The binder covered a patch of bacterial bifunctional protein PyrR where helices rich in charged residues lie beside loops offering exposed backbone and hydrophobic side chains. All structures and binding outcomes here were computed by a model, and none was measured experimentally.

Target sequence: MLSRLRYRDARRPTLVSPPRNAEGLFLPTSSSPPHRGAASLADPTEQAEHARSEDLAAARGGGPLLDADGIGRTTRRLAHEIVERNGGLDQLVLVGIPSRGAVLAERLAELIAGFEGTRPPLGRLDITLHRDDLASRGLRSVPRSSDLPDIEGRNVVLVDDVLFTGRTVRAAMDALNDFGRPHRVSLAVLIDRGHRELPIRADVVGKNIPTARGDQVQVLLDEVDGRDAVVVIPGRDRP

Starting minibinder, 68 residues: GLRERFERRFEEALALVRDGSPEAIERAIDLIEELYDLAGKEGTEEERREFQRRLDPWEIFATAQKHA

This is the structural model for those sequences.
Amino acid sequence: MLSRLRYRDARRPTLVSPPRNAEGLFLPTSSSPPHRGAASLADPTEQAEHARSEDLAAARGGGPLLDADGIGRTTRRLAHEIVERNGGLDQLVLVGIPSRGAVLAERLAELIAGFEGTRPPLGRLDITLHRDDLASRGLRSVPRSSDLPDIEGRNVVLVDDVLFTGRTVRAAMDALNDFGRPHRVSLAVLIDRGHRELPIRADVVGKNIPTARGDQVQVLLDEVDGRDAVVVIPGRDRP
Amino acid sequence: GLRERFERRFEEALALVRDGSPEAIERAIDLIEELYDLAGKEGTEEERREFQRRLDPWEIFATAQKHA
Repeated sequence: MLSRLRYRDARRPTLVSPPRNAEGLFLPTSSSPPHRGAASLADPTEQAEHARSEDLAAARGGGPLLDADGIGRTTRRLAHEIVERNGGLDQLVLVGIPSRGAVLAERLAELIAGFEGTRPPLGRLDITLHRDDLASRGLRSVPRSSDLPDIEGRNVVLVDDVLFTGRTVRAAMDALNDFGRPHRVSLAVLIDRGHRELPIRADVVGKNIPTARGDQVQVLLDEVDGRDAVVVIPGRDRP
Repeated sequence: GLRERFERRFEEALALVRDGSPEAIERAIDLIEELYDLAGKEGTEEERREFQRRLDPWEIFATAQKHA
């Protein structure tokens, strides 16, 4: 199968959340539903939950959740899925949410150019300008509206690094309304960390990473951070 | 079929993760990537989504172990 058809539509992950219970050392046995004696199977669900919790605990304490190779492979899959869901490049526009969503959108545009032969239109949508200046009319005439290609009637794919509560995406959708009426708006994220507080789901997801609400998921990208990695910082909020 | 091949290779990947040695972890990551590719090349939309959700936690864990 040619690369253009490799990734056929993965709108939303349907994977159940891995266990959240961290009980210490990881034991890679959660995928073994053995036909051991009945007593050894008394709590197969508990065994699976402990193993998965230990997996996440190890990841939170042991190193990156994704390294540069993982980000590269994942971004390539995202690019293929975006094109497949759109049925090619017709009417497709990528719009990155700065800072890291814009970096990812640029990487996606370059990958798509590589395997489709044409670079899709690419824009960036700075939602910060809409948060503080909505009451001020100066923002609506800002030249930054010229940083987006024409989105009227187009298939816009918003690109962000992490989907958490959905509030950043809501702000982005509000900001898009100032620029036109797209035919549709889809969402692509590198990481879905759960804990949505709004009815906002990503249509294309790089990785589903179960987290505790207090964890911080950080996407590091070479263009802005000097290296590619996805890390989890466990614990309380950090300024 | 596809599902049978996926399930067999997936069990192999999980066994490698359970082994936990550096060599096994590297092989597990490679096998997981092959499974993402298999799902993308040969899977229906529903199969790709299902397989992705099943693979994601284990790739993440294996990556963390690689760097532990």

The binder met the target through helices 2 and 3. Each design was compared with the template, the best sequence so far, which was replaced only where stated.

## Design 1: p.Tyr36Asn

Binder Tyr36, in helix 2, rested against target Arg77. With asparagine there, predicted affinity decreased sharply. The binder could not be placed reliably, perhaps because a short amide cannot support arginine as an aromatic ring does.

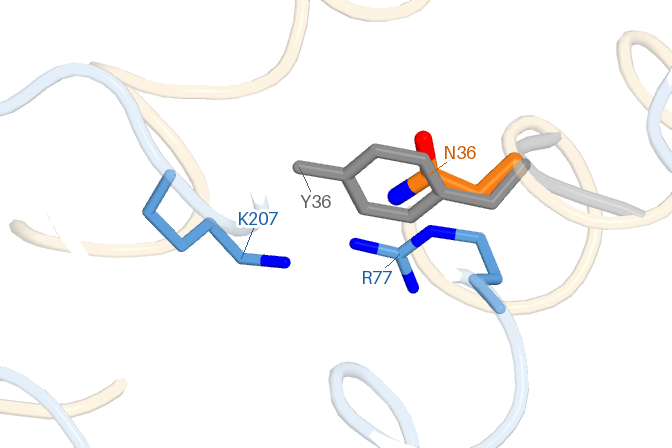
p.Tyr36Asn overlaid on the template pose, with the old side chain gray, the new one orange, and target Arg77 and Lys207 blue. Only one of the repeated predictions is pictured each time, with dashes for its possible hydrogen bonds; the text follows the consensus of the predictions, so the two can differ.

## Design 2: p.Arg18Phe

Phenylalanine replaced Arg18, a helix 1 residue without lasting target contact. The modelled interaction got much weaker. No dependable pose emerged, and the contacts did not explain the loss.

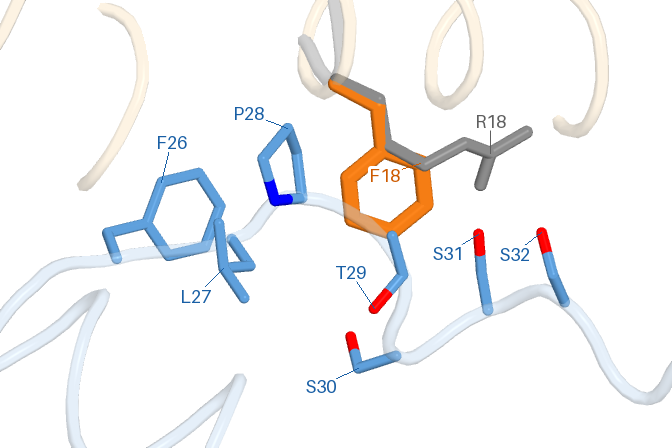
p.Arg18Phe on the template pose, with target Phe26 through Ser32.

## Design 3: p.Arg48Gln

In binder helix 3, Arg48 formed a salt bridge with target Glu84. Changing it to glutamine decreased predicted affinity. The pose became uncertain, plausibly because a neutral amide cannot supply that charge pairing.

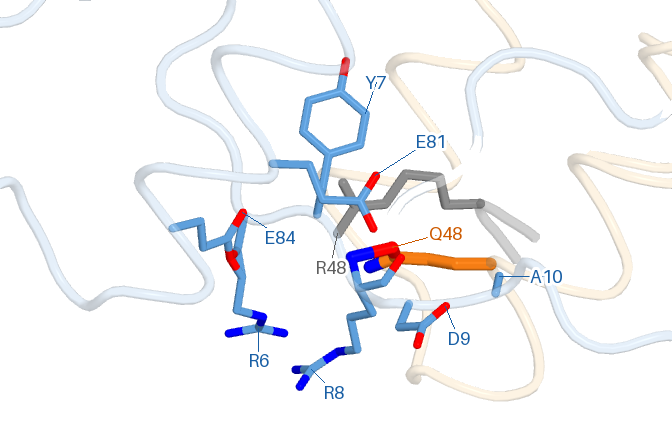
p.Arg48Gln with target Glu81, Glu84 and Arg6 through Ala10.

## Design 4: p.Thr63Tyr

Thr63, in helix 3, sat against target loop residues Leu65 and Leu66. Tyrosine made the modelled interaction weaker. No clear placement was found, and the ring may have been too bulky for this spot.

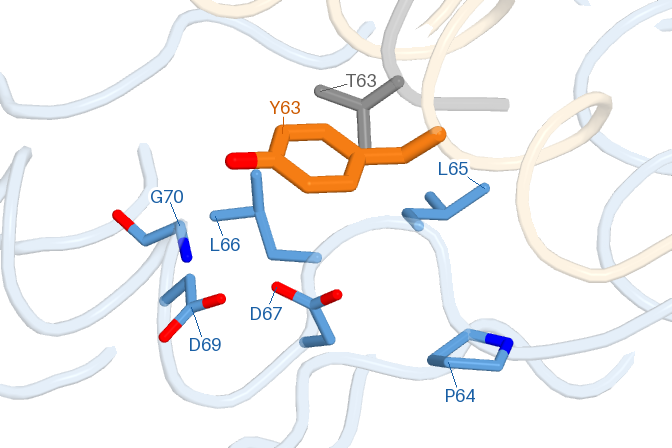
p.Thr63Tyr with target Pro64, Leu65, Leu66 and Asp67.

## Design 5: p.Ile29Trp

Ile29, in helix 2, only grazed target Arg73. A large decrease in predicted affinity followed its mutation to tryptophan. The binding mode was unresolved; the indole possibly crowded the interface or the binder's own helices.

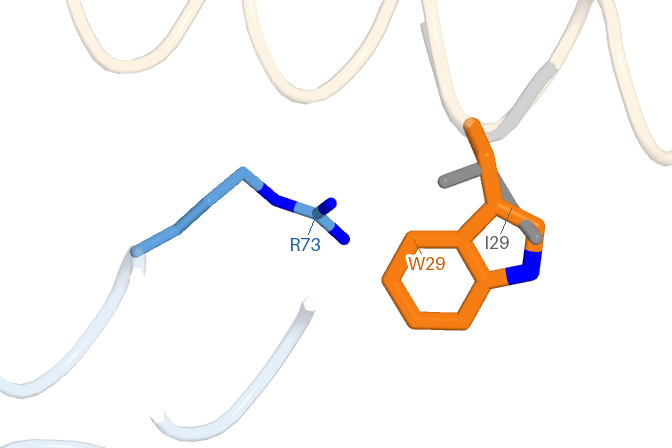
p.Ile29Trp on the template pose, with target Arg73.

## Design 6: p.Arg54Phe

Although on helix 3, Arg54 had no regular target partner. With phenylalanine, the modelled interaction became far weaker. The binder lacked a convincing pose, for reasons the contacts did not reveal.

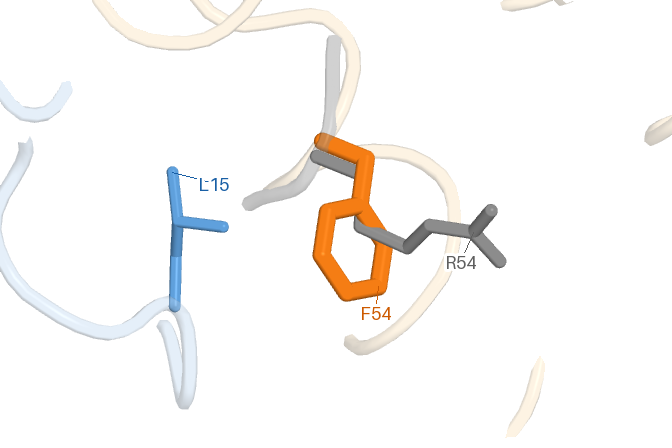
p.Arg54Phe on the template pose, with target Leu15.

## Design 7: p.Glu33Asp

Glu33, in helix 2, lay against target Arg73 and formed a salt bridge with it. Shortening it to aspartate greatly increased predicted affinity, and this design became the template.

Asp33 still touched Arg73, without the salt bridge. The binder shifted, and its Arg49 gained a hydrogen bond to the backbone of target Asp203. The shorter acid may have allowed a better overall seating that outweighed the lost ion pair.

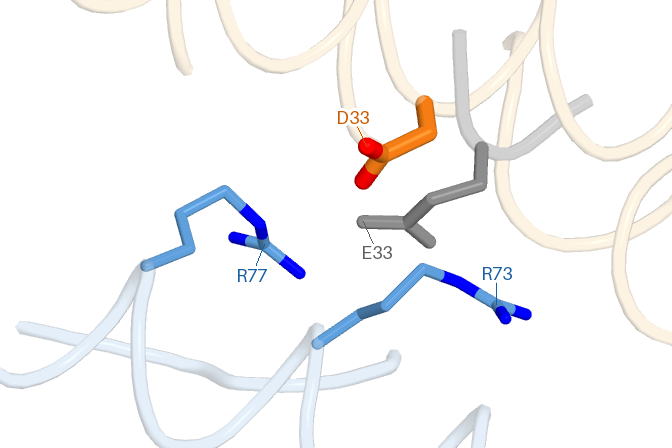
p.Glu33Asp with target Arg73 and Arg77.

## Design 8: p.Glu59Gln

From helix 3, Glu59 made salt bridges to target Arg73 and Lys207. Predicted affinity decreased steeply with glutamine. No reliable pose remained. Since glutamine is similar in size, the negative charge between these basic residues was probably what mattered.

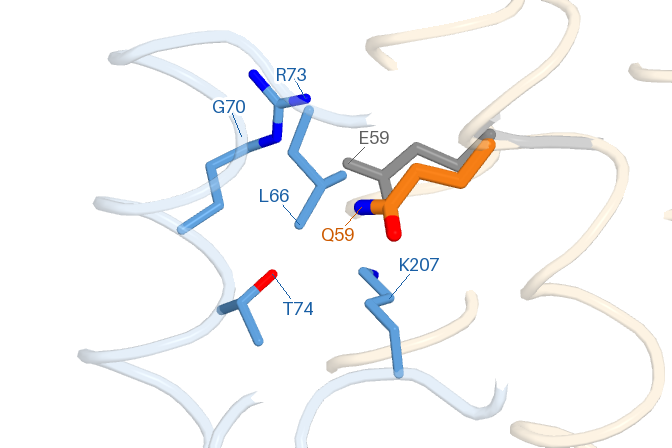
p.Glu59Gln on the template pose, with target residues including Arg73 and Lys207.

## Design 9: p.Trp58Ile

Isoleucine replaced Trp58, a helix 3 residue with no persistent target contact. The modelled interaction got stronger, and the mutation joined p.Glu33Asp in the template. The pose moved, but Ile58 also lacked a steady partner. Direct contacts did not explain the gain, which might reflect altered packing within the binder.

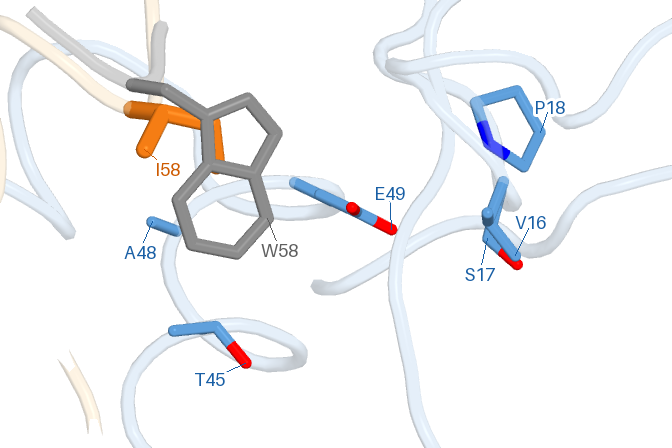
p.Trp58Ile with target Val16 through Pro18, Thr45, Ala48 and Glu49.

## Design 10: p.His67Arg

Near the end of helix 3, His67 touched target Pro64 and Asp67, hydrogen bonding to the latter. Arginine brought a large decrease in predicted affinity.

Arg67 formed a salt bridge with Asp67 but approached the positive charge of target Arg60. In the shifted pose, binder Ile60 lost target Ile209, and binder Lys66 lost its bridge to Asp67. Binder Phe10 met target Glu49, binder Arg48 bonded to the target's Asp203 backbone, and binder Asp33 exchanged packing for a salt bridge with target Arg73. Repulsion and the lost contacts apparently outweighed these additions.

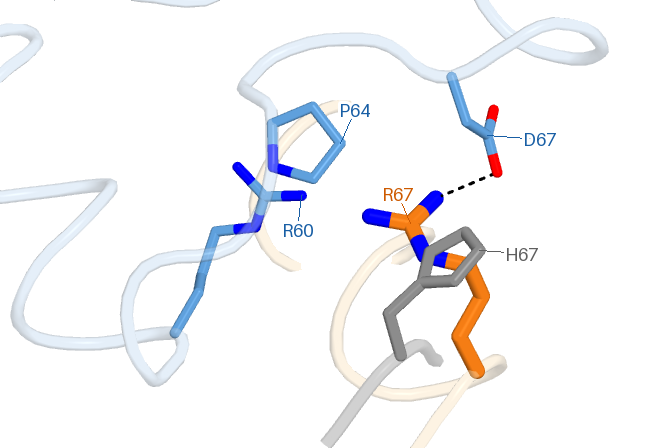
p.His67Arg with target Arg60, Pro64 and Asp67.

## Design 11: p.Gly40Arg

Gly40, in helix 2, scarcely reached target Glu84. Predicted affinity increased with arginine, which was carried into the template.

As the pose adjusted, Arg40 lay along target His80, Glu81 and Glu84 and formed a salt bridge with Glu84. Its length probably filled space that glycine left open, while its charge suited this acidic stretch of helix.

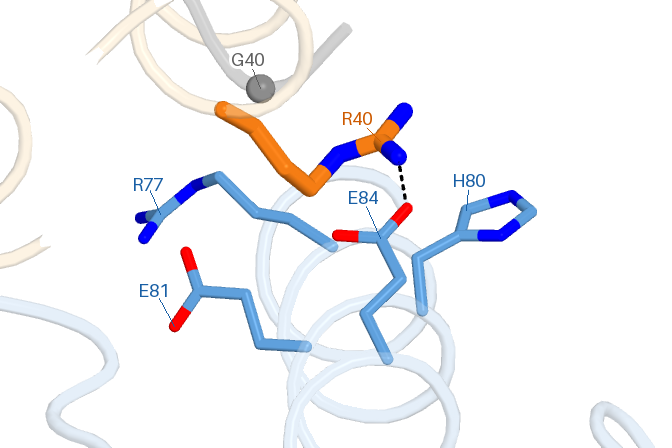
p.Gly40Arg with target Arg77, His80, Glu81 and Glu84.

## Design 12: p.Gln52Glu

Gln52, in helix 3, hydrogen bonded to the backbone of target Val205 and Gly206. Glutamate left the modelled interaction much weaker. The binder's placement became doubtful, likely because a carboxylate, unlike an amide, cannot donate a hydrogen bond to a backbone carbonyl.

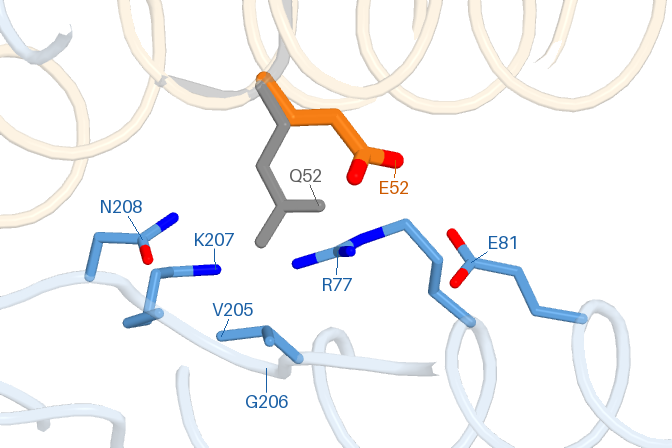
p.Gln52Glu on the template pose, with target Arg77, Glu81 and Val205 through Asn208.

## Design 13: p.Glu50Met

Glu50, in helix 3, did not consistently touch the target. On mutation to methionine, predicted affinity decreased. The binder moved without Met50 finding a partner, so the contacts left the cause open.

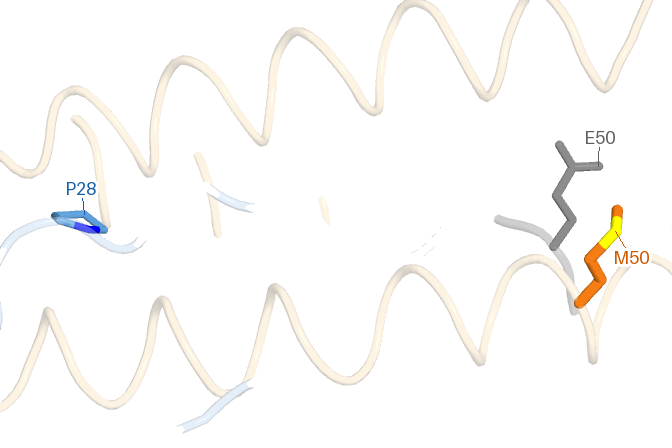
p.Glu50Met with target Pro28.

## Design 14: p.Arg40Lys

Lysine replaced binder Arg40, which contacted target His80 and Glu81 and paired with Glu84. The modelled interaction got far weaker. No trustworthy pose was obtained despite the conserved charge, suggesting that arginine's reach and flat guanidinium group mattered.

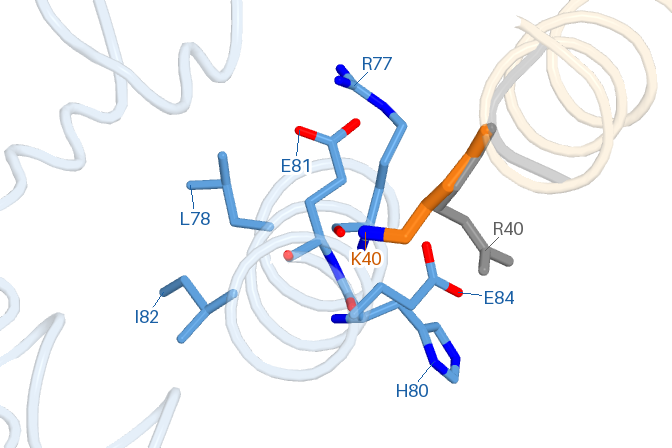
p.Arg40Lys on the template pose, with target residues including His80, Glu81 and Glu84.

## Design 15: p.Arg18Gly

Binder Arg18, still without a stable target contact, became glycine. Predicted affinity was essentially unchanged, and the template stayed. The pose shifted, with Gly18 equally unengaged. Arginine thus seemed dispensable here, so the earlier loss may have come from adding phenylalanine, although the templates differed.

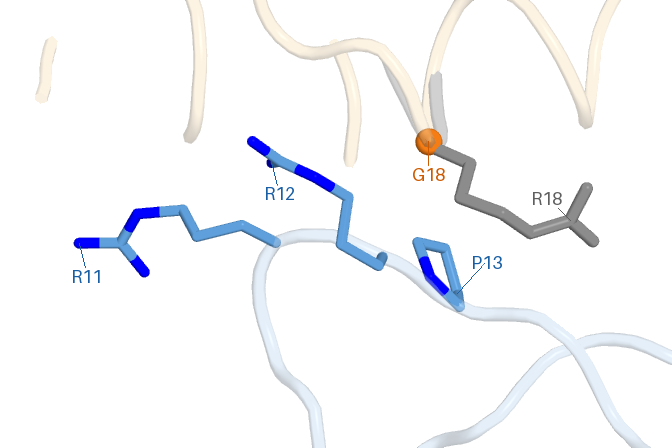
p.Arg18Gly with the template laid onto the new pose, showing target Arg11, Arg12 and Pro13.

## Design 16: p.Thr63Ile

Binder Thr63, against target Leu65 and Leu66, became isoleucine. The result was a weaker modelled interaction.

Ile63 retained only Leu66. The binder repositioned, bringing its Leu14 and Val17 against target Thr45 and its Arg18 into a salt bridge with target Asp43. Together with the tyrosine result, this suggested that threonine's small size or its hydroxyl placement suited the loop better than added bulk.

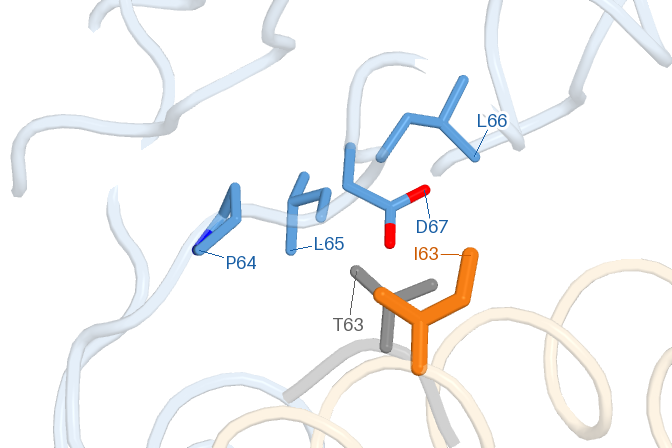
p.Thr63Ile with target Pro64 through Asp67.

## Design 17: p.Phe61Val

Phe61, in helix 3, had touched target Ala58 at the start but had no steady partner in the template. Valine left predicted affinity about the same and was not kept. Val61 met target Ala48 in an altered pose, a small contact that seemingly added little.

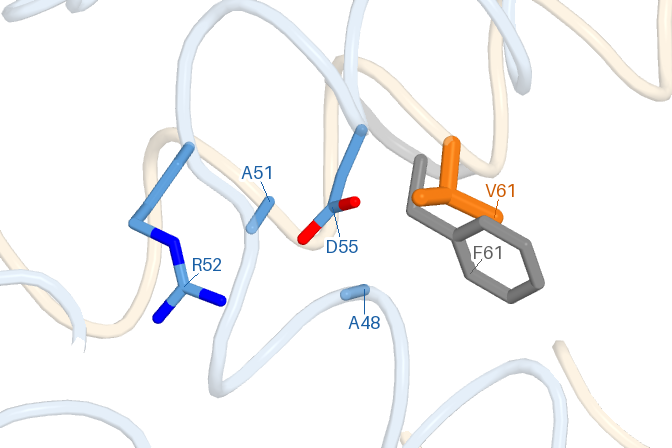
p.Phe61Val with target Ala48, Ala51, Arg52 and Asp55.

## What the predictions favored

Design 11 was best overall. It combined p.Glu33Asp, p.Trp58Ile and p.Gly40Arg, with a confidently modelled interface and much higher predicted affinity than the start.

Final sequence: GLRERFERRFEEALALVRDGSPEAIERAIDLIDELYDLARKEGTEEERREFQRRLDPIEIFATAQKHA

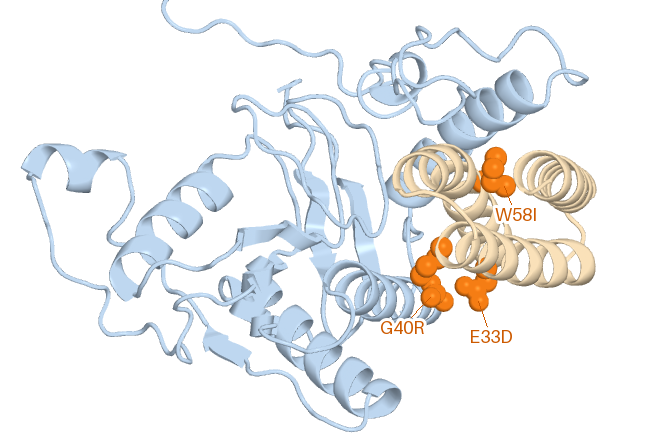
The final complex, with the target pale blue, the binder pale orange and the mutated side chains as orange spheres.

On binder helix 2, the predictions favored a short acid at position 33 against target Arg73, tyrosine at 36 against Arg77, and arginine at 40 reaching His80, Glu81 and Glu84.

On helix 3, they favored an amide at 52 for the target's Val205 and Gly206 backbone, a negative charge at 59 for Arg73 and Lys207, compact threonine at 63 for Leu65 and Leu66, and histidine at 67 for Pro64 and Asp67. Isoleucine was preferred to tryptophan at 58, and arginine to glutamine at 48 in the starting design. Binder Asp56 hydrogen bonded to target Asn208, and binder Ile60 lay against target Leu65 and Ile209, though neither was varied.

The predictions disfavored extra bulk at 29 or 63, arginine at 67 near target Arg60, and the hydrophobic replacements tried at 18, 50 and 54. Even conservative swaps at 40, 52 and 59 sharply decreased predicted affinity, suggesting that this surface needs shape, hydrogen bonding and charge matched together.